Interviewer: The target is the bacterial acetyltransferase YpeA: MKEWLPSANWDPVLTVRRAVPADARAIARTYVDCWRRAYAGILPASYLAGLSYEAFERHWKRTLSTGGWAFVSEVEGRIVGVASGGRSRRPRLGRGEIYVLYVDENWQGRGIGRCLFDACHYELAVRRCSGLVVWVLAANPARGFYERLGGVLADENTLEIAGVPLREVAYVWPD

The starting minibinder is: MRYTAEEVLDMLLELVREVAEEEGISPDDLIEEIAKYGEFIDEDYLEDNFPDADDEDLQDIQELSLKFAILLAKAIKARR

In silico complex, binder last:
């Protein structure tokens, strides 16, 4: 029996699930690769080349083994995105924060980032963190993603990475 | 902050000792990683060490711990 498909979402089987320590290597790869792409031309090439997959694998394994949490997105059995959060580092802006949200370049623009964002937002609500904050570099073109999700620009800060002064901005979500 | 800088430094150094031992790396290497990547201390660990800390205290402890890690990393590099 042949069926005419209407305009179907292409979506391969997307699984968003809680990360486990065994995911640490795949998460570290995604994190470092996305960092290198996101900050190319912003941070020194030597700094980005020196990012250590092994150091980030230890970090993620430690975090996930000791009470930290993250969500991963899987497509065809591969981790293609990661997001993590917790208590806000600036409680005046909101009690919850998403610290990390990265999606592999080849999988961007397909709703994966929204799924990871929604998973983190829900987790923070379950943990009774009223209000949500995301910090993003002002120069990062991906900040439009947060604006489209209804984030309201609320603050800015200056930080230094590898000797480079950078401006970051905070988006907040009212409850 | 209701906690002293010495209390925060002592917590950081003990954490570094424990984690470096578990992971089989030198404490100096771990300090340099924390400083380079701005790693957050697990909040359950902070709450265990500072049970009366509110959210602002925890934020202050995280910031001061990172400042100590950066200073220590500079000292480590200077000795090489």
């Amino acid at each position: 029996m042949k069926e005419w498909l209407p305009s179907a979402n292409w979506d391969p089987v997307l699984t968003v699930r809680r990360a486990v320590p065994a995911d640490a290597r795949a998460i570290a790869r995604t994190y470092v690769d996305c960092w290198r792409r996101a900050y190319a031309g912003i941070l020194p090439a030597s700094y980005l080349a020196g990012l250590s997959y092994e150091a980030f694998e230890r970090h993620w394994k430690r975090t996930l083994s000791t009470g930290g949490w993250a969500f991963v997105s899987e497509v065809e059995g591969r981790i293609v995105g990661v997001a993590s959060g917790g208590r806000s580092r600036r409680p005046r802006l909101g009690r919850g924060e998403i610290y990390v949200l990265y999606v592999d370049e080849n999988w961007q623009g397909r709703g994966i980032g929204r799924c990871l964002f929604d998973a983190c937002h829900y987790e923070l609500a379950v943990r009774r963190c009223s209000g949500l904050v995301v910090w993003v570099l002002a120069a990062n073109p991906a900040r439009g993603f947060y604006e489209r999700l209804g984030g309201v620009l609320a603050d800015e800060n200056t930080l230094e990475i590898a000797g480079v002064p950078l401006r970051e901005v905070a988006y907040v979500w009212p409850d | 902050m209701r906690y002293t800088a010495e209390e925060v430094l002592d917590m950081l150094l003990e954490l570094v000792r424990e984690v470096a031992e578990e992971e089989g790396i030198s404490p100096d290497d771990l300090i340099e990683e924390i400083a380079k990547y701005g790693e957050f201390i697990d909040e359950d660990y902070l709450e265990d060490n500072f049970p009366d800390a509110d959210d602002e205290d925890l934020q202050d402890i995280q910031e001061l711990s990172l400042k100590f890690a950066i200073l220590l990393a500079k000292a480590i590099k200077a000795r090489r």

Designer: Every structure and binding outcome here is a computed prediction, not a measurement.

Interviewer: After E23→Y + E43→L, does binding go down?

Designer: Yes, predicted binding falls steeply. E23, in the binder's first helix, forms salt bridges with target R58 and R62, and E43, in its third, with target R87. Neither replacement can pair with those charges, which may explain the fall. The start remains the baseline.

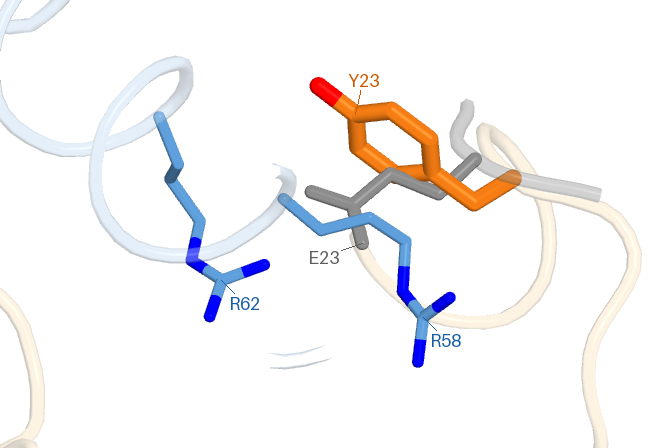
E23→Y overlaid on the earlier pose, with the old side chain gray, the new one orange, and target R58 and R62 blue. Only one of the repeated predictions is pictured each time, with dashes for its possible hydrogen bonds; a bond that most other predictions lack is treated as absent in the text.

Interviewer: Does I25→Y + E43→Y + D55→W make a weaker binder?

Designer: Yes, it is predicted to be weaker. Binder loop residue I25 rests against target R58, while binder E43 and fourth-helix D55 pair with target R87. Aromatic rings may be poor substitutes for those acids, though their placement is uncertain.

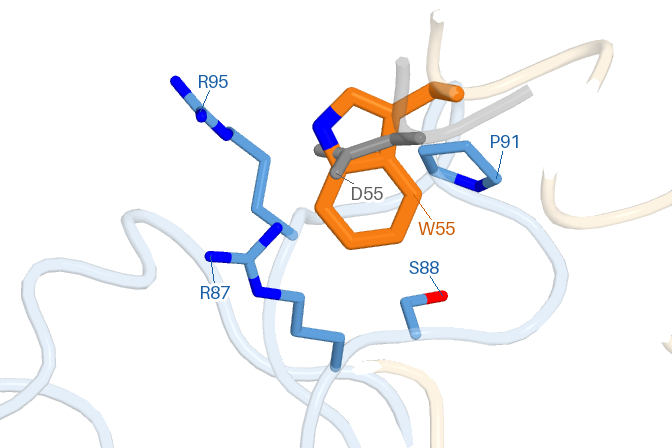
D55→W beside target R87, P91 and R95.

Interviewer: Does Y37→H + E43→Y retain less affinity than the baseline?

Designer: Yes, far less, as modelled. Y37, in the binder's second helix, lies against target L51 and F56 and hydrogen-bonds to the target's S52 backbone. Histidine is shorter and more polar, so it may do neither job well, but the E43 salt bridge goes too.

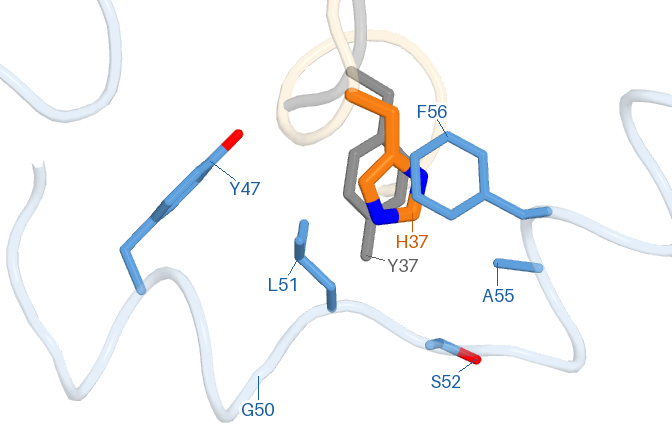
Y37→H beside target L51, S52 and F56.

Interviewer: Where does I25→V + Y37→N land relative to the baseline?

Designer: Far below it in the predictions. Valine offers target R58 less surface, and asparagine has no ring to cover target L51 and F56. Lost packing is a plausible cause.

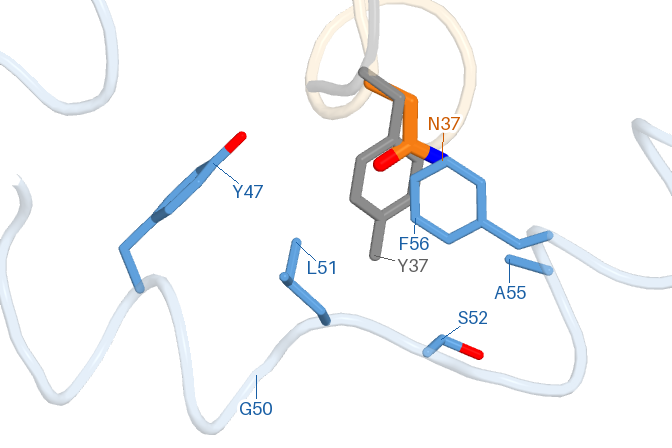
Y37→N overlaid on the earlier pose, near target L51 and F56.

Interviewer: Does E33→A + K36→N + Y37→T weaken or strengthen the grip?

Designer: It greatly weakens the predicted grip. In the binder's second helix, E33 pairs with target R58, and K36 lies against target Y47 while hydrogen-bonding to the target's G50 backbone. Shortening both, along with Y37, probably strips away much of this helix's contact surface.

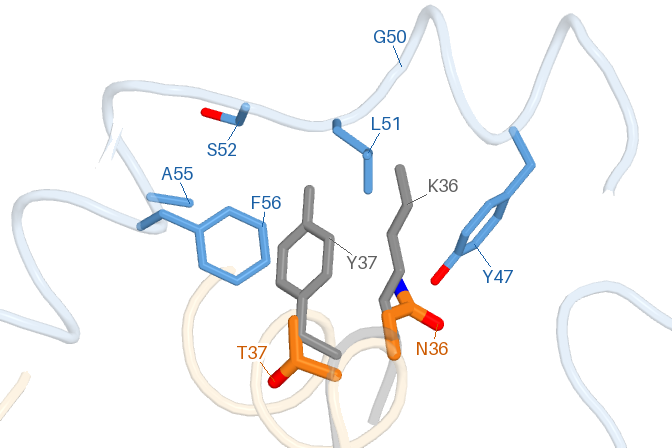
Y37→T and K36→N overlaid on the earlier pose, near target Y47, G50 and F56.

Interviewer: What's the verdict on Y37→L + E47→W?

Designer: Unfavourable, with much weaker computed binding. Leucine is hydrophobic but cannot supply tyrosine's hydrogen bond, and tryptophan removes the salt bridge from the binder's third-helix E47 to target R87. Either loss could matter.

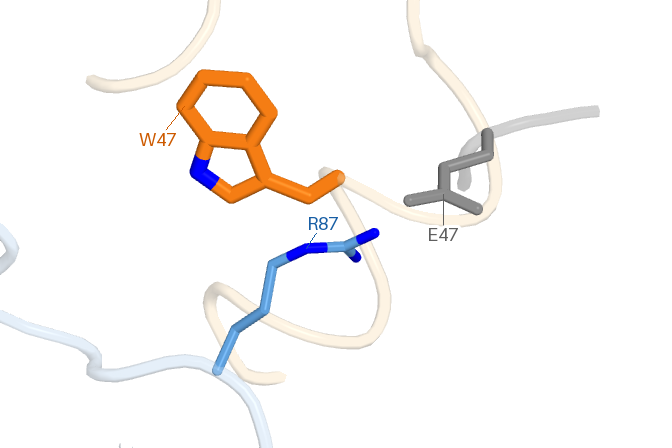
E47→W overlaid on the earlier pose, near target R87.

Interviewer: After I25→M + K36→R + D44→E, does binding drop?

Designer: Yes, it is predicted to drop. Binder D44, in the third helix, only grazes target T66 and G67. All three swaps preserve side-chain character, and with no reliable bound structure, the contacts don't explain the result.

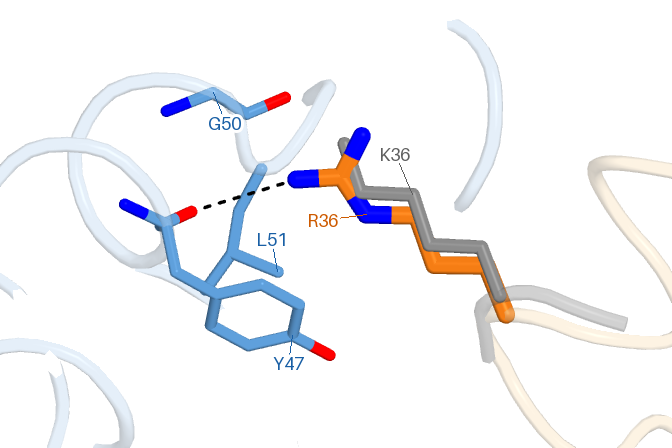
K36→R beside target Y47, G50 and L51.

Interviewer: Is the candidate with E23→W + D42→T a weaker binder?

Designer: Yes, much weaker by prediction. Binder loop residue D42 touches target T66, and threonine changes its shape and charge. Tryptophan, like tyrosine earlier, removes the acid facing target R58 and R62, which may contribute.

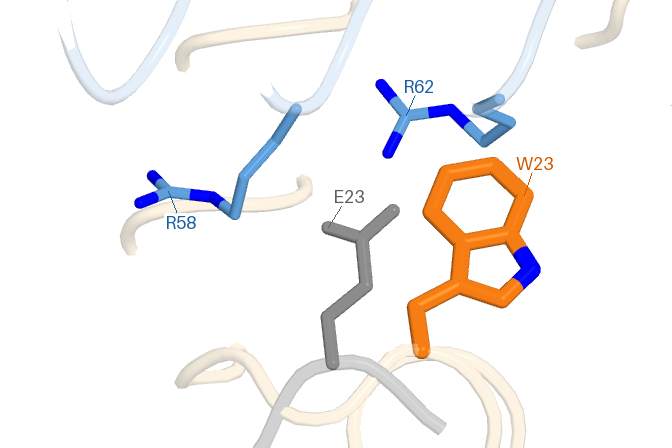
E23→W overlaid on the earlier pose, near target R58 and R62.

Interviewer: Does E23→D + E39→F + D42→Y retain less affinity than the baseline?

Designer: No, its predicted affinity is far higher, and it becomes the baseline. Binder D23 still touches target R58 and keeps the salt bridge to R62, though not to R58. In the binder's loop, E39 touches target H59 and pairs with R62, whereas F39 spreads across target A55, F56 and H59. Binder Y42 keeps the contact with target T66 and adds R62. Elsewhere, binder E22 now pairs with target R62, and binder Y37 reaches target A55.

The rings plausibly bury more surface while acids still satisfy the arginine, but no single swap can take the credit.

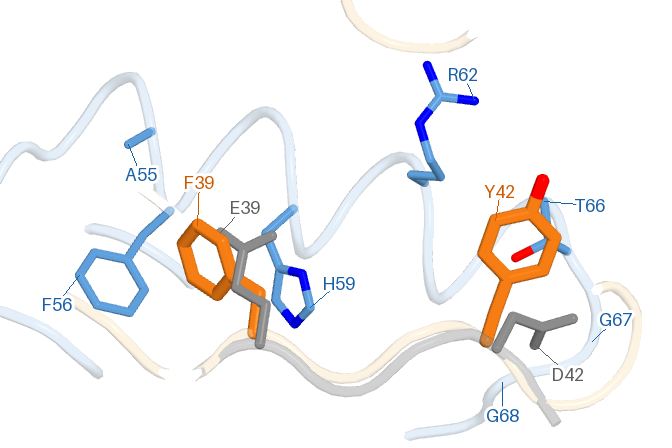
E39→F and D42→Y beside target A55, F56, H59, R62 and T66.

Interviewer: Where does K36→W + Q59→D land against that baseline?

Designer: Below it, as computed. Binder W36 keeps its contacts with target Y47 but loses the hydrogen bond to G50. In the binder's fourth helix, D59 still touches target R89 but no longer bonds to its backbone. Binder F39 also slips off target A55, so several small losses may add up.

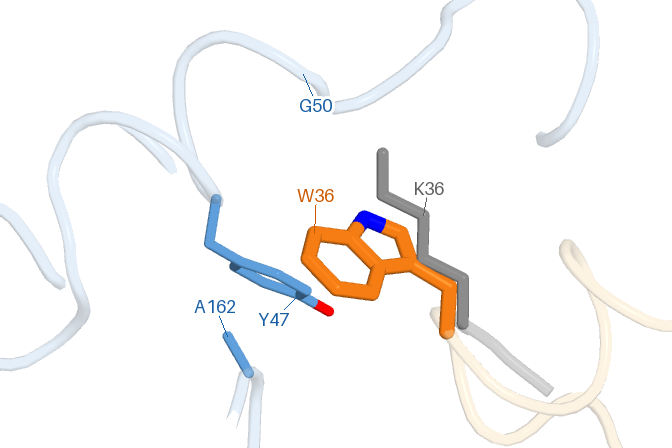
K36→W beside target Y47, G50 and A162.

Interviewer: Does F39→M + F40→D + E56→L loosen or tighten the grip?

Designer: It loosens the modelled grip sharply. The binder's loop loses both the F39 ring and F40, which sits against target R89 and Y99. Binder E56, in the fourth helix, touches target P91. I suspect the missing rings, although the new side chains cannot be placed reliably.

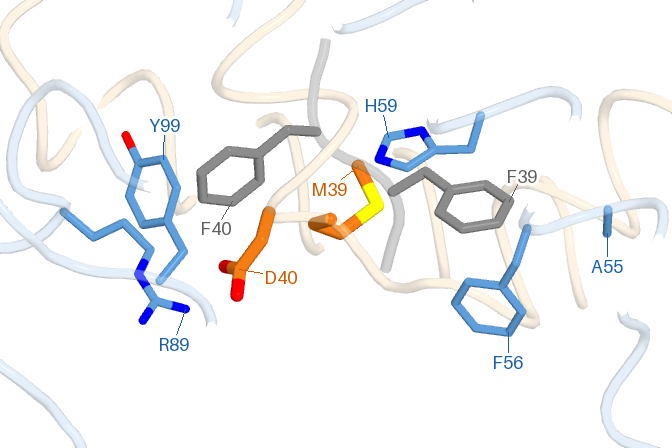
F40→D and F39→M overlaid on the earlier pose, near target F56, H59, R89 and Y99.

Interviewer: What's the verdict on E33→Q + F40→Y?

Designer: Strongly unfavourable for predicted binding. Glutamine removes the charge paired with target R58, and tyrosine adds a hydroxyl that may fit poorly near target R89 and Y99. At least one of these modest swaps seems badly tolerated.

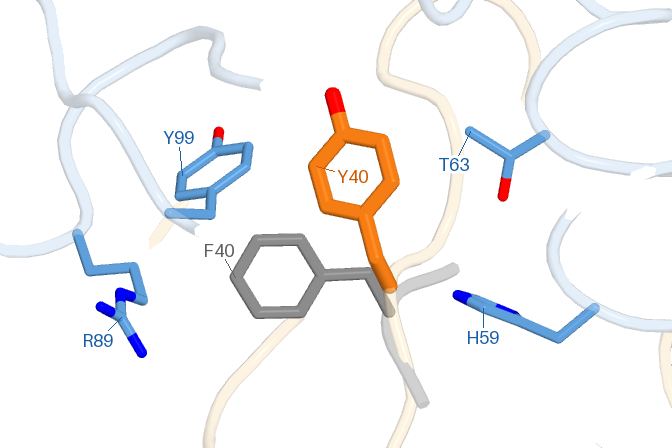
F40→Y overlaid on the earlier pose, near target H59, T63, R89 and Y99.

Interviewer: With D55→S + Q59→E, does binding go down?

Designer: Yes, computed binding goes down. Binder D55 pairs with target R87 and R95, whereas serine only brushes target P91. Binder E59 touches target R89 and R90 without the hydrogen bond to R89. The lost salt bridges are a likely cost.

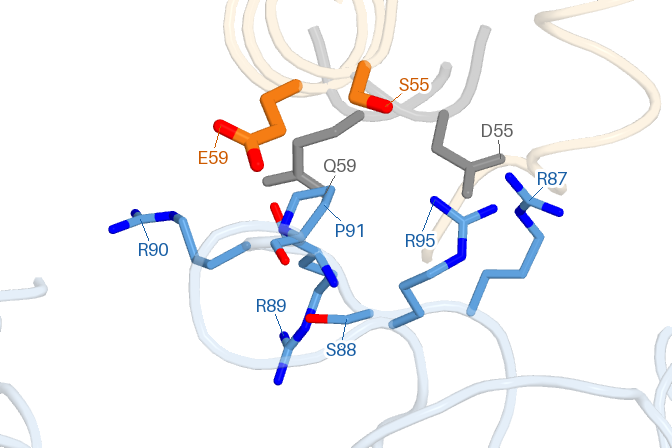
Q59→E and D55→S beside target R87, R89, R90, P91 and R95.

Interviewer: Does E33→W + D55→Y make the binder weaker?

Designer: Yes, it is expected to be far weaker. Bulky neutral rings replace acids that engage target R58, R87 and R95. Lost charge pairing, crowding or both could be responsible.

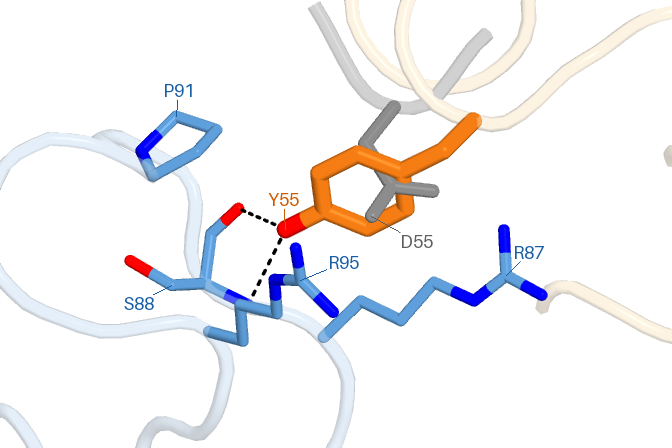
D55→Y beside target R87, P91 and R95.

Interviewer: Does D29→K + L58→E hold less affinity than the baseline?

Designer: No, it is predicted to hold more, and both swaps carry forward. Binder L58, in the fourth helix, has no consistent contact in the baseline, while E58 forms a salt bridge with target R87. Second-helix position 29 goes from no steady contact to grazing target R58. Binder E47 loses its bridge to target R87, and binder Y42 leaves target T66 for T63 and H59, hydrogen-bonding to the histidine. The new acid may help, but its effect isn't isolated.

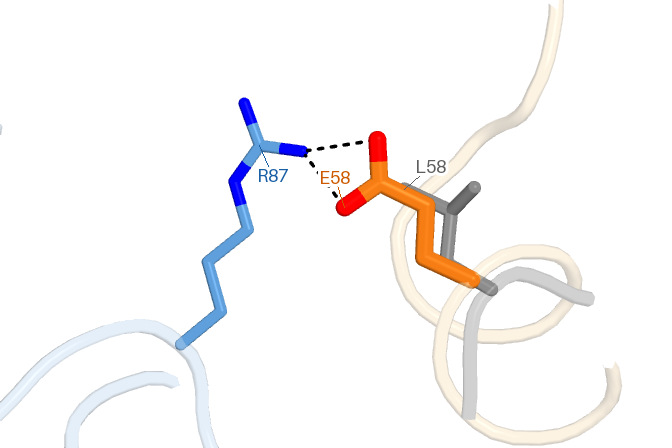
L58→E beside target R87.

Interviewer: Where does D44→E + Q59→A land relative to this baseline?

Designer: Above it in the predictions, so both swaps stay. Binder E44 keeps touching target T66 and adds a hydrogen bond between their backbones. Binder A59 gives up the hydrogen bond to target R89 but fits against R89 and P91, suggesting that bond is dispensable. D44→E also appears in a weaker candidate, so its own contribution is unclear.

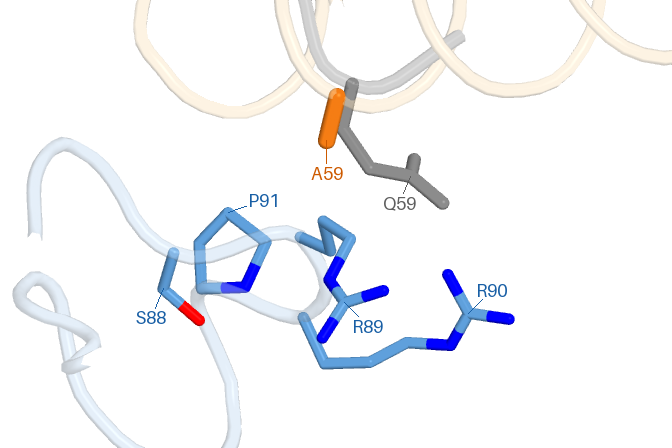
Q59→A beside target R89, R90 and P91.

Interviewer: Which candidate is best overall?

Designer: This one, predicted to bind far better than the start. It carries E23→D + D29→K + E39→F + D42→Y + D44→E + L58→E + Q59→A: MRYTAEEVLDMLLELVREVAEEDGISPDKLIEEIAKYGFFIYEEYLEDNFPDADDEDEADIQELSLKFAILLAKAIKARR

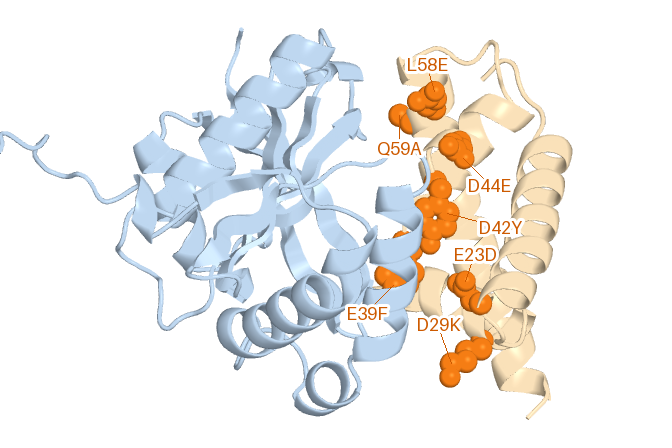
The final complex, with the target pale blue, the binder pale orange and side chains that differ from the start as orange spheres.

Interviewer: What does this target want from a binder?

Designer: The predictions favour an aromatic centre flanked by acids. Binder Y37 and F39 cover the target patch of L51, A55, F56 and H59. Binder F40 meets target R89 and Y99, and binder Y42 meets target H59, R62 and T63. On one side, binder E22, D23 and E33 pair with target R62 or R58. On the other, binder D55, E58 and E63 engage target R87, R95 and R90. Lysine suits binder position 36, where it reaches the target's backbone, and alanine suffices at 59.

Candidates fare worse when they replace Y37 or F40, neutralise binder positions 23, 33, 43 or 55, or put an acid at 59. Because the swaps all come in groups, each of these preferences is an inference.